# A minibinder for a MalT-like TPR protein

The target was the MalT-like TPR region domain-containing protein from Streptomyces antimycoticus.

Target sequence: MADAARDQRVQAQVLYELGSTQYAMGRADDAKGFLIRAHRMRANLGDGEIRSPRWIARTLEMLGQAAEEQGHVSRASRFYKTSLEQYELINLRDAERVRQRLRKLAE

Starting minibinder: MDKEKLEKEFEKMSLRDLMEYMKELAKDNSEEAKEIYDVAYKVFSIRFVELILRIPEEEEEDEEDEELFREALNFATAAALAYLN

Modelled complex:
């Protein structure tokens, strides 16, 4: 039975989404609290998800999105490029999403 | 094994010292070493997220934080590739 682990994973995802939203709104201190808490929950699940480059890539992508919304093109590009490096290690559809953001920034 | 006590000990280490310790620990294939490594990686990953989130809030480029970020990123990348294989 994995109901408790599934519930904790859902809770961690909710905390991550809250942190991402707060960060995009410029509430960095609140955002950090939610993001760290979400990461601790994932780490405590012990299922190996934090051993993949996906969490690094998602965090960096979120920072790129926040910088882009703030008009900080150079900073956004740096975050997206680093995020893309991590997504490409696992060859996921996520890499294509980030490539598209980088192309738009270069236009 | 008392994982909470290990966690607290690892939290006292600098991030660089923790990474060095983990590189040496990875050479030990015992089950105990693997369990210790898992605890250390949890602490490392939290510390790395904290660093990732700190860098964009710095008004001016901090060369030491940028270097530490690249070191930690390189370490995490290598660890992830080893874990996936």
């Amino acid at each position: 039975m994995a109901d408790a682990a599934r519930d904790q994973r859902v809770q961690a995802q909710v905390l991550y989404e809250l942190g991402s939203t707060q960060y995009a709104m410029g509430r960095a201190d609140d955002a950090k609290g939610f993001l760290i808490r979400a990461h601790r929950m994932r780490a405590n699940l012990g299922d190996g998800e934090i051993r993949s480059p996906r969490w690094i890539a998602r965090t960096l992508e979120m920072l790129g999105q926040a910088a882009e919304e703030q008009g900080h093109v150079s900073r956004a590009s740096r975050f997206y490029k680093t995020s893309l490096e991590q997504y490409e290690l696992i060859n996921l559809r996520d890499a294509e999403r980030v490539r598209q953001r980088l192309r738009k920034l270069a236009e | 094994m008392d994982k909470e006590k290990l966690e607290k000990e690892f939290e006292k280490m600098s991030l660089r010292d923790l990474m060095e310790y983990m590189k040496e620990l990875a050479k030990d294939n015992s089950e105990e070493a693997k369990e210790i490594y898992d605890v250390a990686y949890k602490v490392f990953s939290i510390r790395f997220v904290e660093l990732i989130l700190r860098i964009p809030e710095e008004e001016e480029e901090d060369e030491e934080d940028e270097e530490l970020f690249r070191e930690a990123l390189n370490f995490a990348t290598a660890a992830a590739l080893a874990y996936l294989n």

Every structure and binding outcome here came from computation, and nothing was measured.

## Binder helices 3 and 4

We began with p.Glu50Arg + p.Thr77Glu, a much poorer predicted binder than its parent, the starting design. In the parent, Glu50 on helix 3 lay against target Ile36, and Thr77 on helix 4 hydrogen-bonded to target Gln86. The candidate could not be placed reliably on the target, so any explanation is tentative, but arginine might have been repelled by nearby target Arg40.

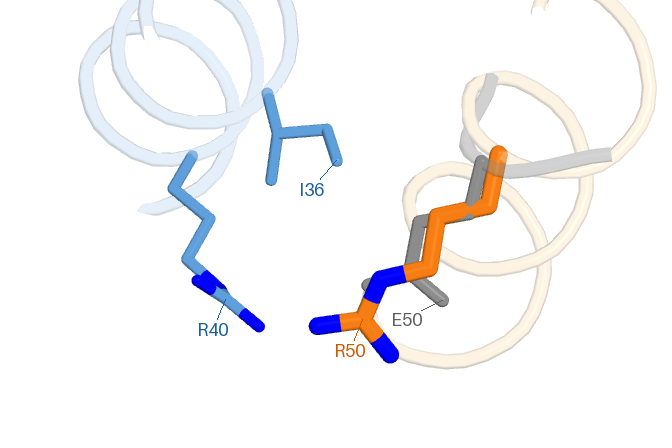
Binder p.Glu50Arg near target Ile36 and Arg40, with the old side chain gray, the new one orange and target residues blue. In every panel, a dashed line is a polar contact in that particular model; the description keeps to bonds found in a majority of the models.

Next came p.Tyr41Phe + p.Ile46Ala, also a far poorer predicted binder. On helix 3, phenylalanine still covered target Ile50 and Arg51 but lacked the hydroxyl that had bonded to that isoleucine's backbone. The short alanine met target Ile36 instead of Arg40. Either loss could have mattered.

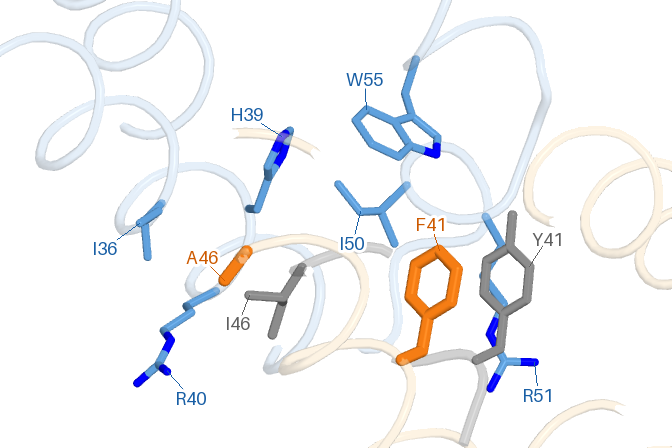
Binder p.Tyr41Phe + p.Ile46Ala with target Ile36, Arg40, Ile50 and Arg51.

With p.Pro56Ala + p.Leu84Met, we had a better predicted binder, which became the parent. Alanine kept proline's contacts with target Leu63 and Phe79, while methionine on helix 4 only brushed target Ile90, much as leucine had. The contacts explained little. Perhaps restoring a backbone NH helped the end of helix 3.

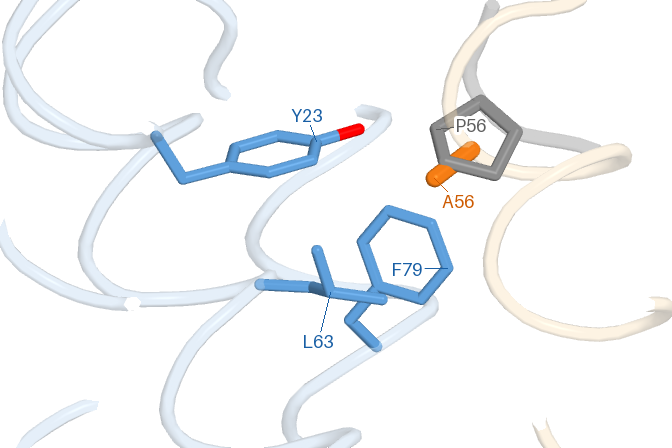
Binder p.Pro56Ala beside target Tyr23, Leu63 and Phe79.

The candidate p.Ile55Thr + p.Leu73Phe was a poorer predicted binder. Position 55 on helix 3 went from grazing target Arg78 to making a backbone hydrogen bond with it. On helix 4, phenylalanine kept target Gln86 but traded target Ile56 for Thr82 and Glu85. The ring may have fitted less well than branched leucine.

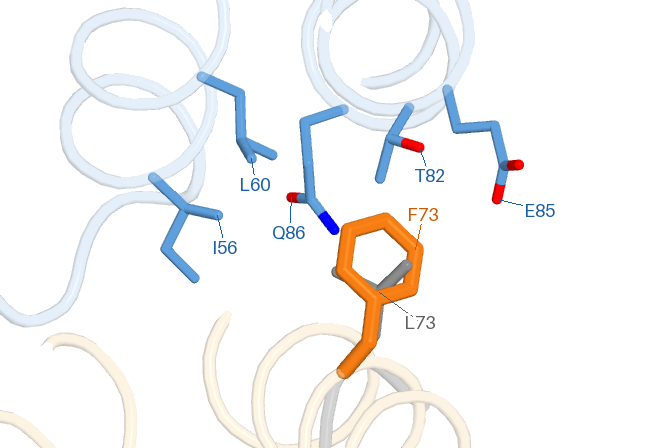
Binder p.Leu73Phe among target Ile56, Thr82, Glu85 and Gln86.

## The polar contacts and the binder loop

A much poorer predicted binder came from p.Glu50Leu + p.Tyr83Lys. Leucine preserved the contact with target Ile36, though without glutamate's charge. On helix 4, Tyr83 had rested against target Gly48 and Arg51. Lysine gave up that packing and put a positive charge beside the arginine, a likely penalty.

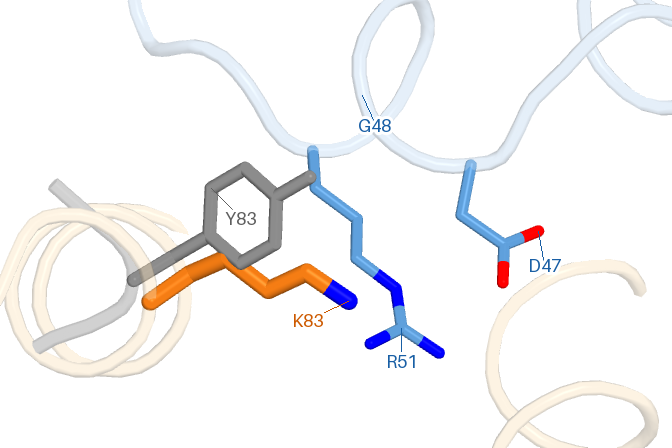
Binder p.Tyr83Lys near target Asp47, Gly48 and Arg51.

Then p.Lys42Glu + p.Ser45Asp, both on helix 3, gave a far poorer predicted binder. Glutamate lost lysine's hydrogen bond to target Asn44. Aspartate retained serine's bond to target His39, but not its packing there or on target Trp55. Binder Asp38 also ended up near target Asp47, so this face may have become too acidic.

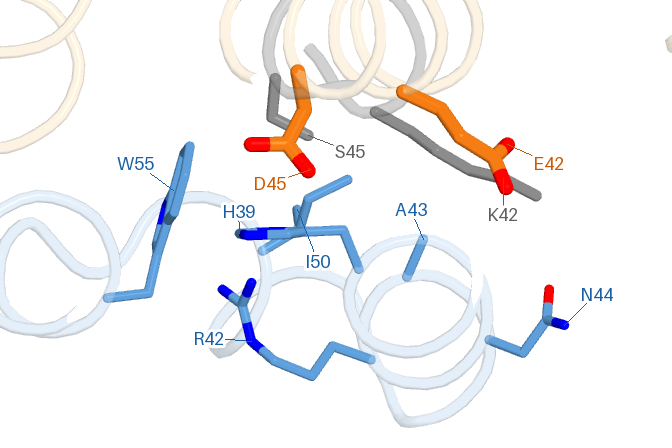
Binder p.Lys42Glu + p.Ser45Asp with target His39, Ala43, Asn44 and Trp55.

On helix 4, p.Arg70Tyr + p.Leu73Phe made a poorer predicted binder. Tyrosine surrendered the salt bridge to target Glu85 and hardly reached target Arg78 and Thr82. Notice that Phe73 again left target Ile56. That repetition suggested a poor fit, although the lost charge pair could also have contributed.

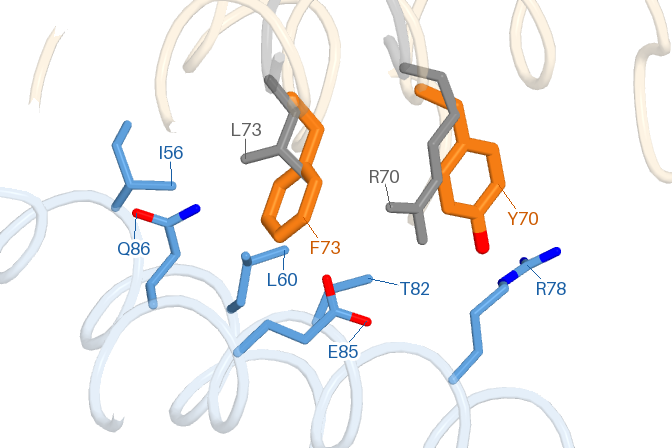
Binder p.Arg70Tyr + p.Leu73Phe with target Ile56, Arg78, Thr82 and Glu85.

For p.Glu58Tyr + p.Phe69Thr, the result was a much poorer predicted binder. Position 58, in the loop after helix 3, kept its backbone hydrogen bond to target Arg75. On helix 4, Phe69 had leaned on target Thr82, whereas threonine found no lasting partner. Removing that large hydrophobic surface was a plausible cost.

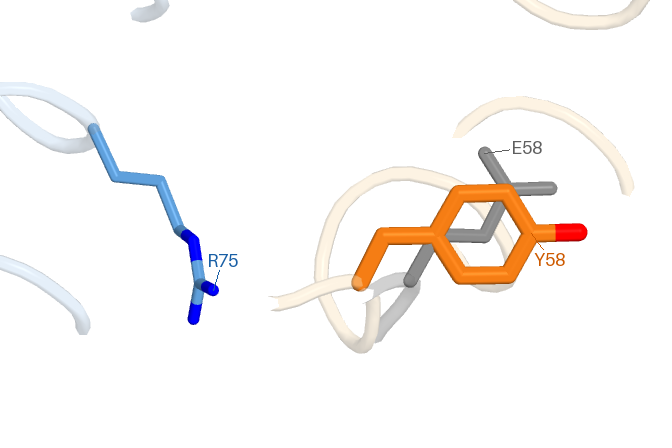
Binder p.Glu58Tyr beside target Arg75.

The pair p.Glu58Phe + p.Tyr83Asp yielded a poorer predicted binder. Phenylalanine lost the backbone bond to target Arg75, and aspartate replaced tyrosine's packing with a salt bridge to target Arg51. As with Tyr58, binder Glu57 lost its bond to target Tyr23 and approached target Asp29. The new salt bridge apparently could not offset these changes.

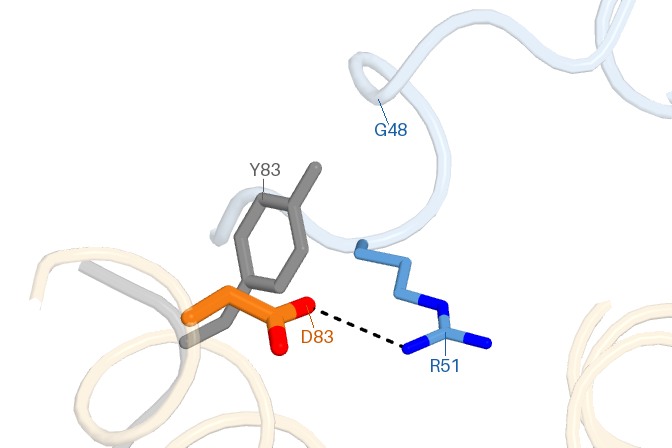
Binder p.Tyr83Asp with target Gly48 and Arg51.

Combining p.Glu50Leu + p.Leu81Arg produced a far poorer predicted binder. Leucine again stayed on target Ile36, while position 81 on helix 4 went from no stable contact to skimming target Leu89. Binder Glu57 lost its bond to target Tyr23, but the contacts did little to explain so large a drop.

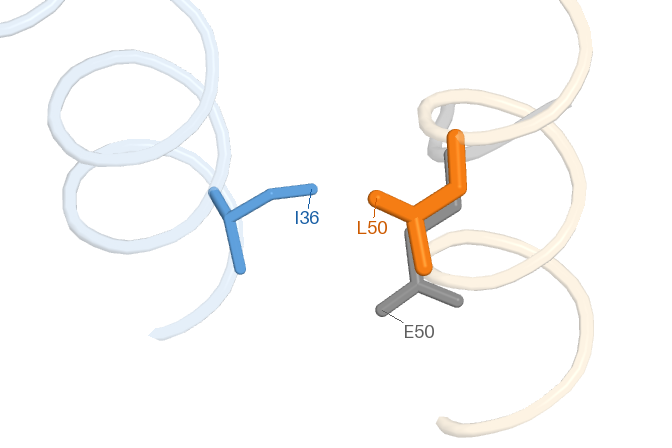
Binder p.Glu50Leu against target Ile36.

## The helix 3 face

Now take p.Val49His + p.Ala80Gly, which was a better predicted binder and was carried forward. Histidine kept valine's contacts with target Ile36, His39 and Trp55 and also reached Leu35. On helix 4, glycine loosened alanine's contact with target Ser52 and Pro53, while binder Met84 settled onto that serine. Fuller packing at 49 or extra room at 80 could have helped.

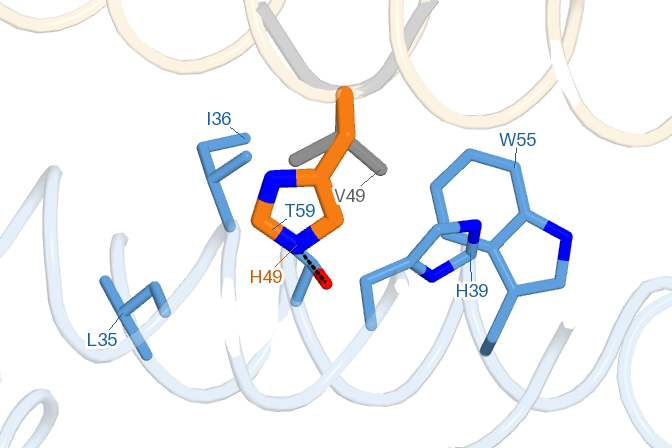
Binder p.Val49His among target Leu35, Ile36, His39 and Trp55.

Adding p.Lys42Ser + p.Glu57Asp gave a better predicted binder, and this candidate became the parent. Serine dropped lysine's packing and its bond to target Asn44. At the end of helix 3, aspartate exchanged glutamate's contacts with target Tyr23 and Ala28 for a salt bridge to target Lys32. That pairing may have outweighed repulsion from nearby target Asp29.

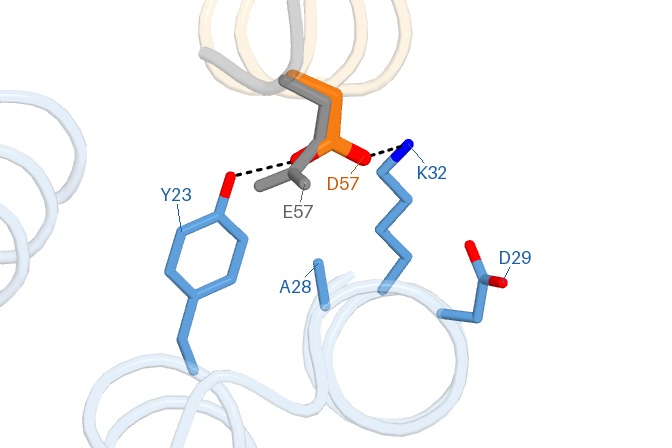
Binder p.Glu57Asp with target Tyr23, Ala28, Asp29 and Lys32.

By comparison, p.Ile52Leu + p.Ala56Trp was a much poorer predicted binder. Leucine moved from target Trp55 to Leu60, Leu63 and Phe79. Tryptophan spread beyond alanine's site to target Tyr23, Ala66 and Ala67. Meanwhile, binder Phe48 and His49 both lost target Trp55. The added bulk probably shifted the helix, gaining local contacts at the expense of others.

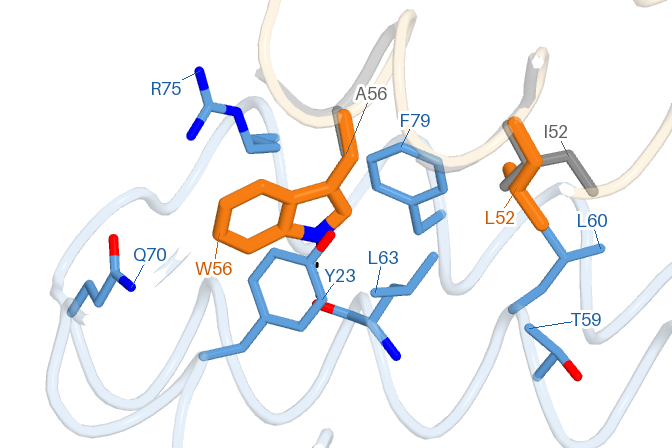
Binder p.Ile52Leu + p.Ala56Trp with target Tyr23, Leu60, Leu63 and Phe79.

## Around target Arg51 and Gln86

With p.Glu50Val + p.Tyr83Gln, the outcome was a far poorer predicted binder. Valine stayed on target Ile36. Glutamine packed against and hydrogen-bonded to target Arg51 but lost Gly48. Positive, negative and neutral replacements for binder Tyr83 had now all accompanied declines, suggesting that its ring mattered, though none was tested alone.

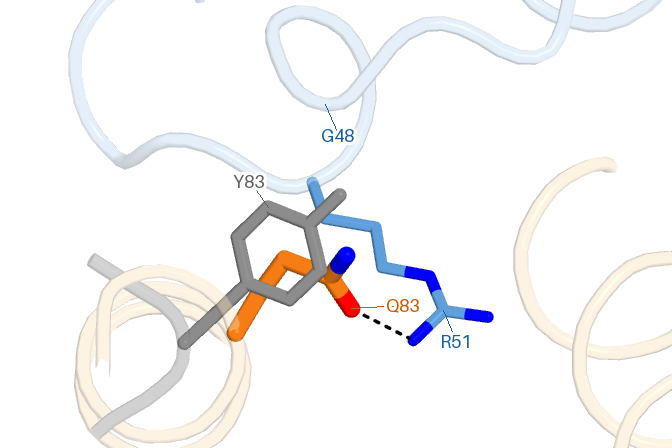
Binder p.Tyr83Gln beside target Gly48 and Arg51.

The helix 4 mutations p.Leu73Met + p.Leu81Met made a much poorer predicted binder. Met73 kept target Ile56 and Gln86 and added Thr82, while Met81 lost a faint contact with target Leu89. So keeping target Ile56 was not enough. Binder Phe48 and His49 again left target Trp55, hinting that leucine's shape helped seat both helices.

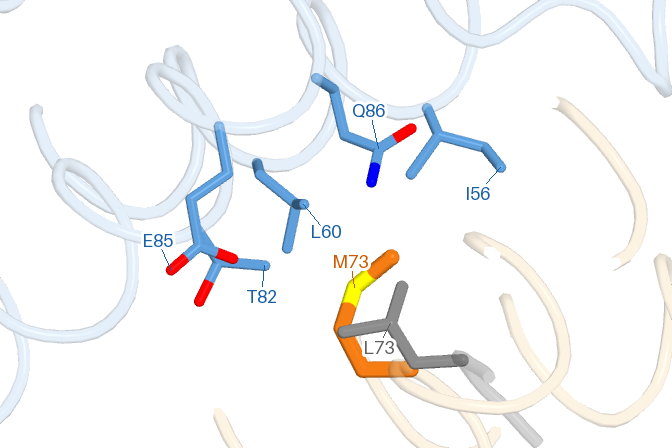
Binder p.Leu73Met among target Ile56, Thr82 and Gln86.

Back on helix 3, p.Asp38Ile + p.Tyr41Phe was a far poorer predicted binder. In the parent, Asp38 formed a salt bridge with target Arg51, and Tyr41 lay over target Ile50 and Arg51. No trustworthy binding arrangement emerged for the candidate. Isoleucine could not pair with arginine, but the missing tyrosine hydroxyl was also a suspect.

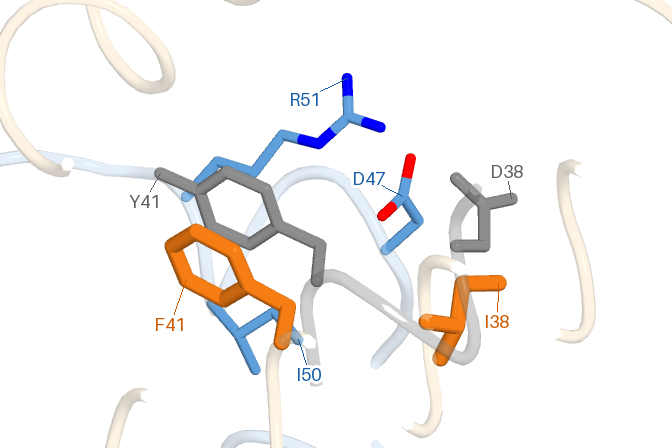
Binder p.Asp38Ile + p.Tyr41Phe near target Asp47, Ile50 and Arg51.

From p.Arg70Tyr + p.Gly80Phe came a poorer predicted binder. Binder Arg70 had no stable partner in this parent, and tyrosine merely grazed target Thr82. Phenylalanine pressed against target Ser52, Pro53 and Ile90, where glycine had made little contact. Binder Tyr83 lost target Gly48 and binder Met84 lost target Ile90, suggesting that the ring crowded its neighbors.

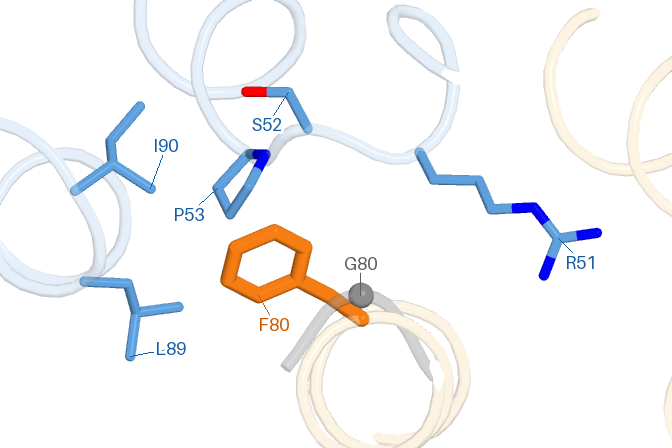
Binder p.Gly80Phe with target Ser52, Pro53 and Ile90.

The candidate p.Tyr37Phe + p.Ser42Gly was about as good a predicted binder as the parent, which we kept. On helix 3, phenylalanine covered target Arg51 as tyrosine had, and glycine, like serine, scarcely met target Ala43 and Ile50. Neither hydroxyl seemed important.

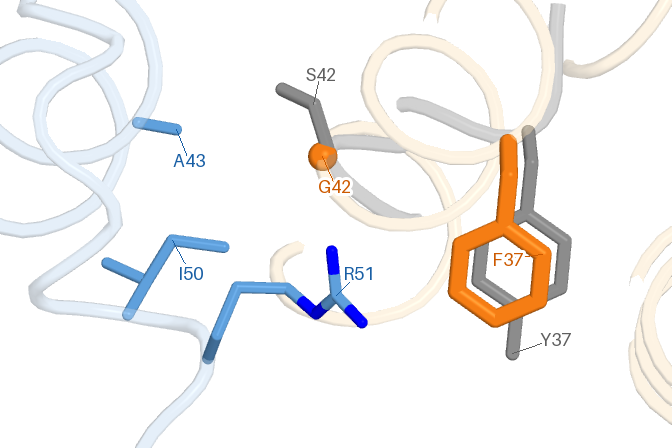
Binder p.Tyr37Phe + p.Ser42Gly with target Ala43, Ile50 and Arg51.

## The whole interface

The best design carried p.Lys42Ser + p.Val49His + p.Pro56Ala + p.Glu57Asp + p.Ala80Gly + p.Leu84Met. It was a far better predicted binder than the start, with a confidently modelled interface.

Final minibinder: MDKEKLEKEFEKMSLRDLMEYMKELAKDNSEEAKEIYDVAYSVFSIRFHELILRIADEEEEDEEDEELFREALNFATAAGLAYMN

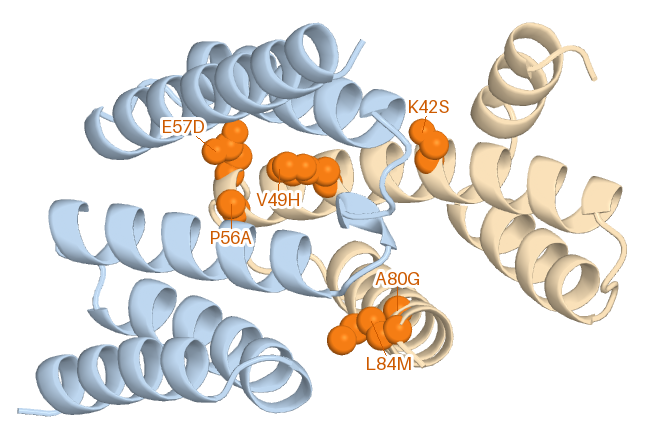
The whole final complex, with the target pale blue, the binder pale orange and side chains that differ from the start as orange spheres.

So what did this target want? Mutations always came in pairs, so individual roles remained inferences. The predictions favored surrounding target Arg51 with an acid at binder position 38 and aromatic rings at 37, 41 and 83, with tyrosine retained at 41 and 83.

Along binder helix 3, they favored Ser45 and His49 hydrogen-bonding to target His39, and Phe48, His49 and Ile52 against target Trp55. Binder Ile46, Glu50 and Leu53 covered the target's Lys32 to Arg40 stretch, small Ala56 met target Leu63 and Phe79, and binder Asp57 paired with target Lys32. On helix 4, they favored hydrophobic Phe69, Leu73 and Met84, a tiny residue at 80, and Thr77 bonding to target Gln86.

The predictions argued against bulky rings at binder positions 56, 73 and 80, added acids at 42 and 45 together, and replacing binder Glu50 or Tyr83. Extra contacts were a poor bargain when the existing packing was lost.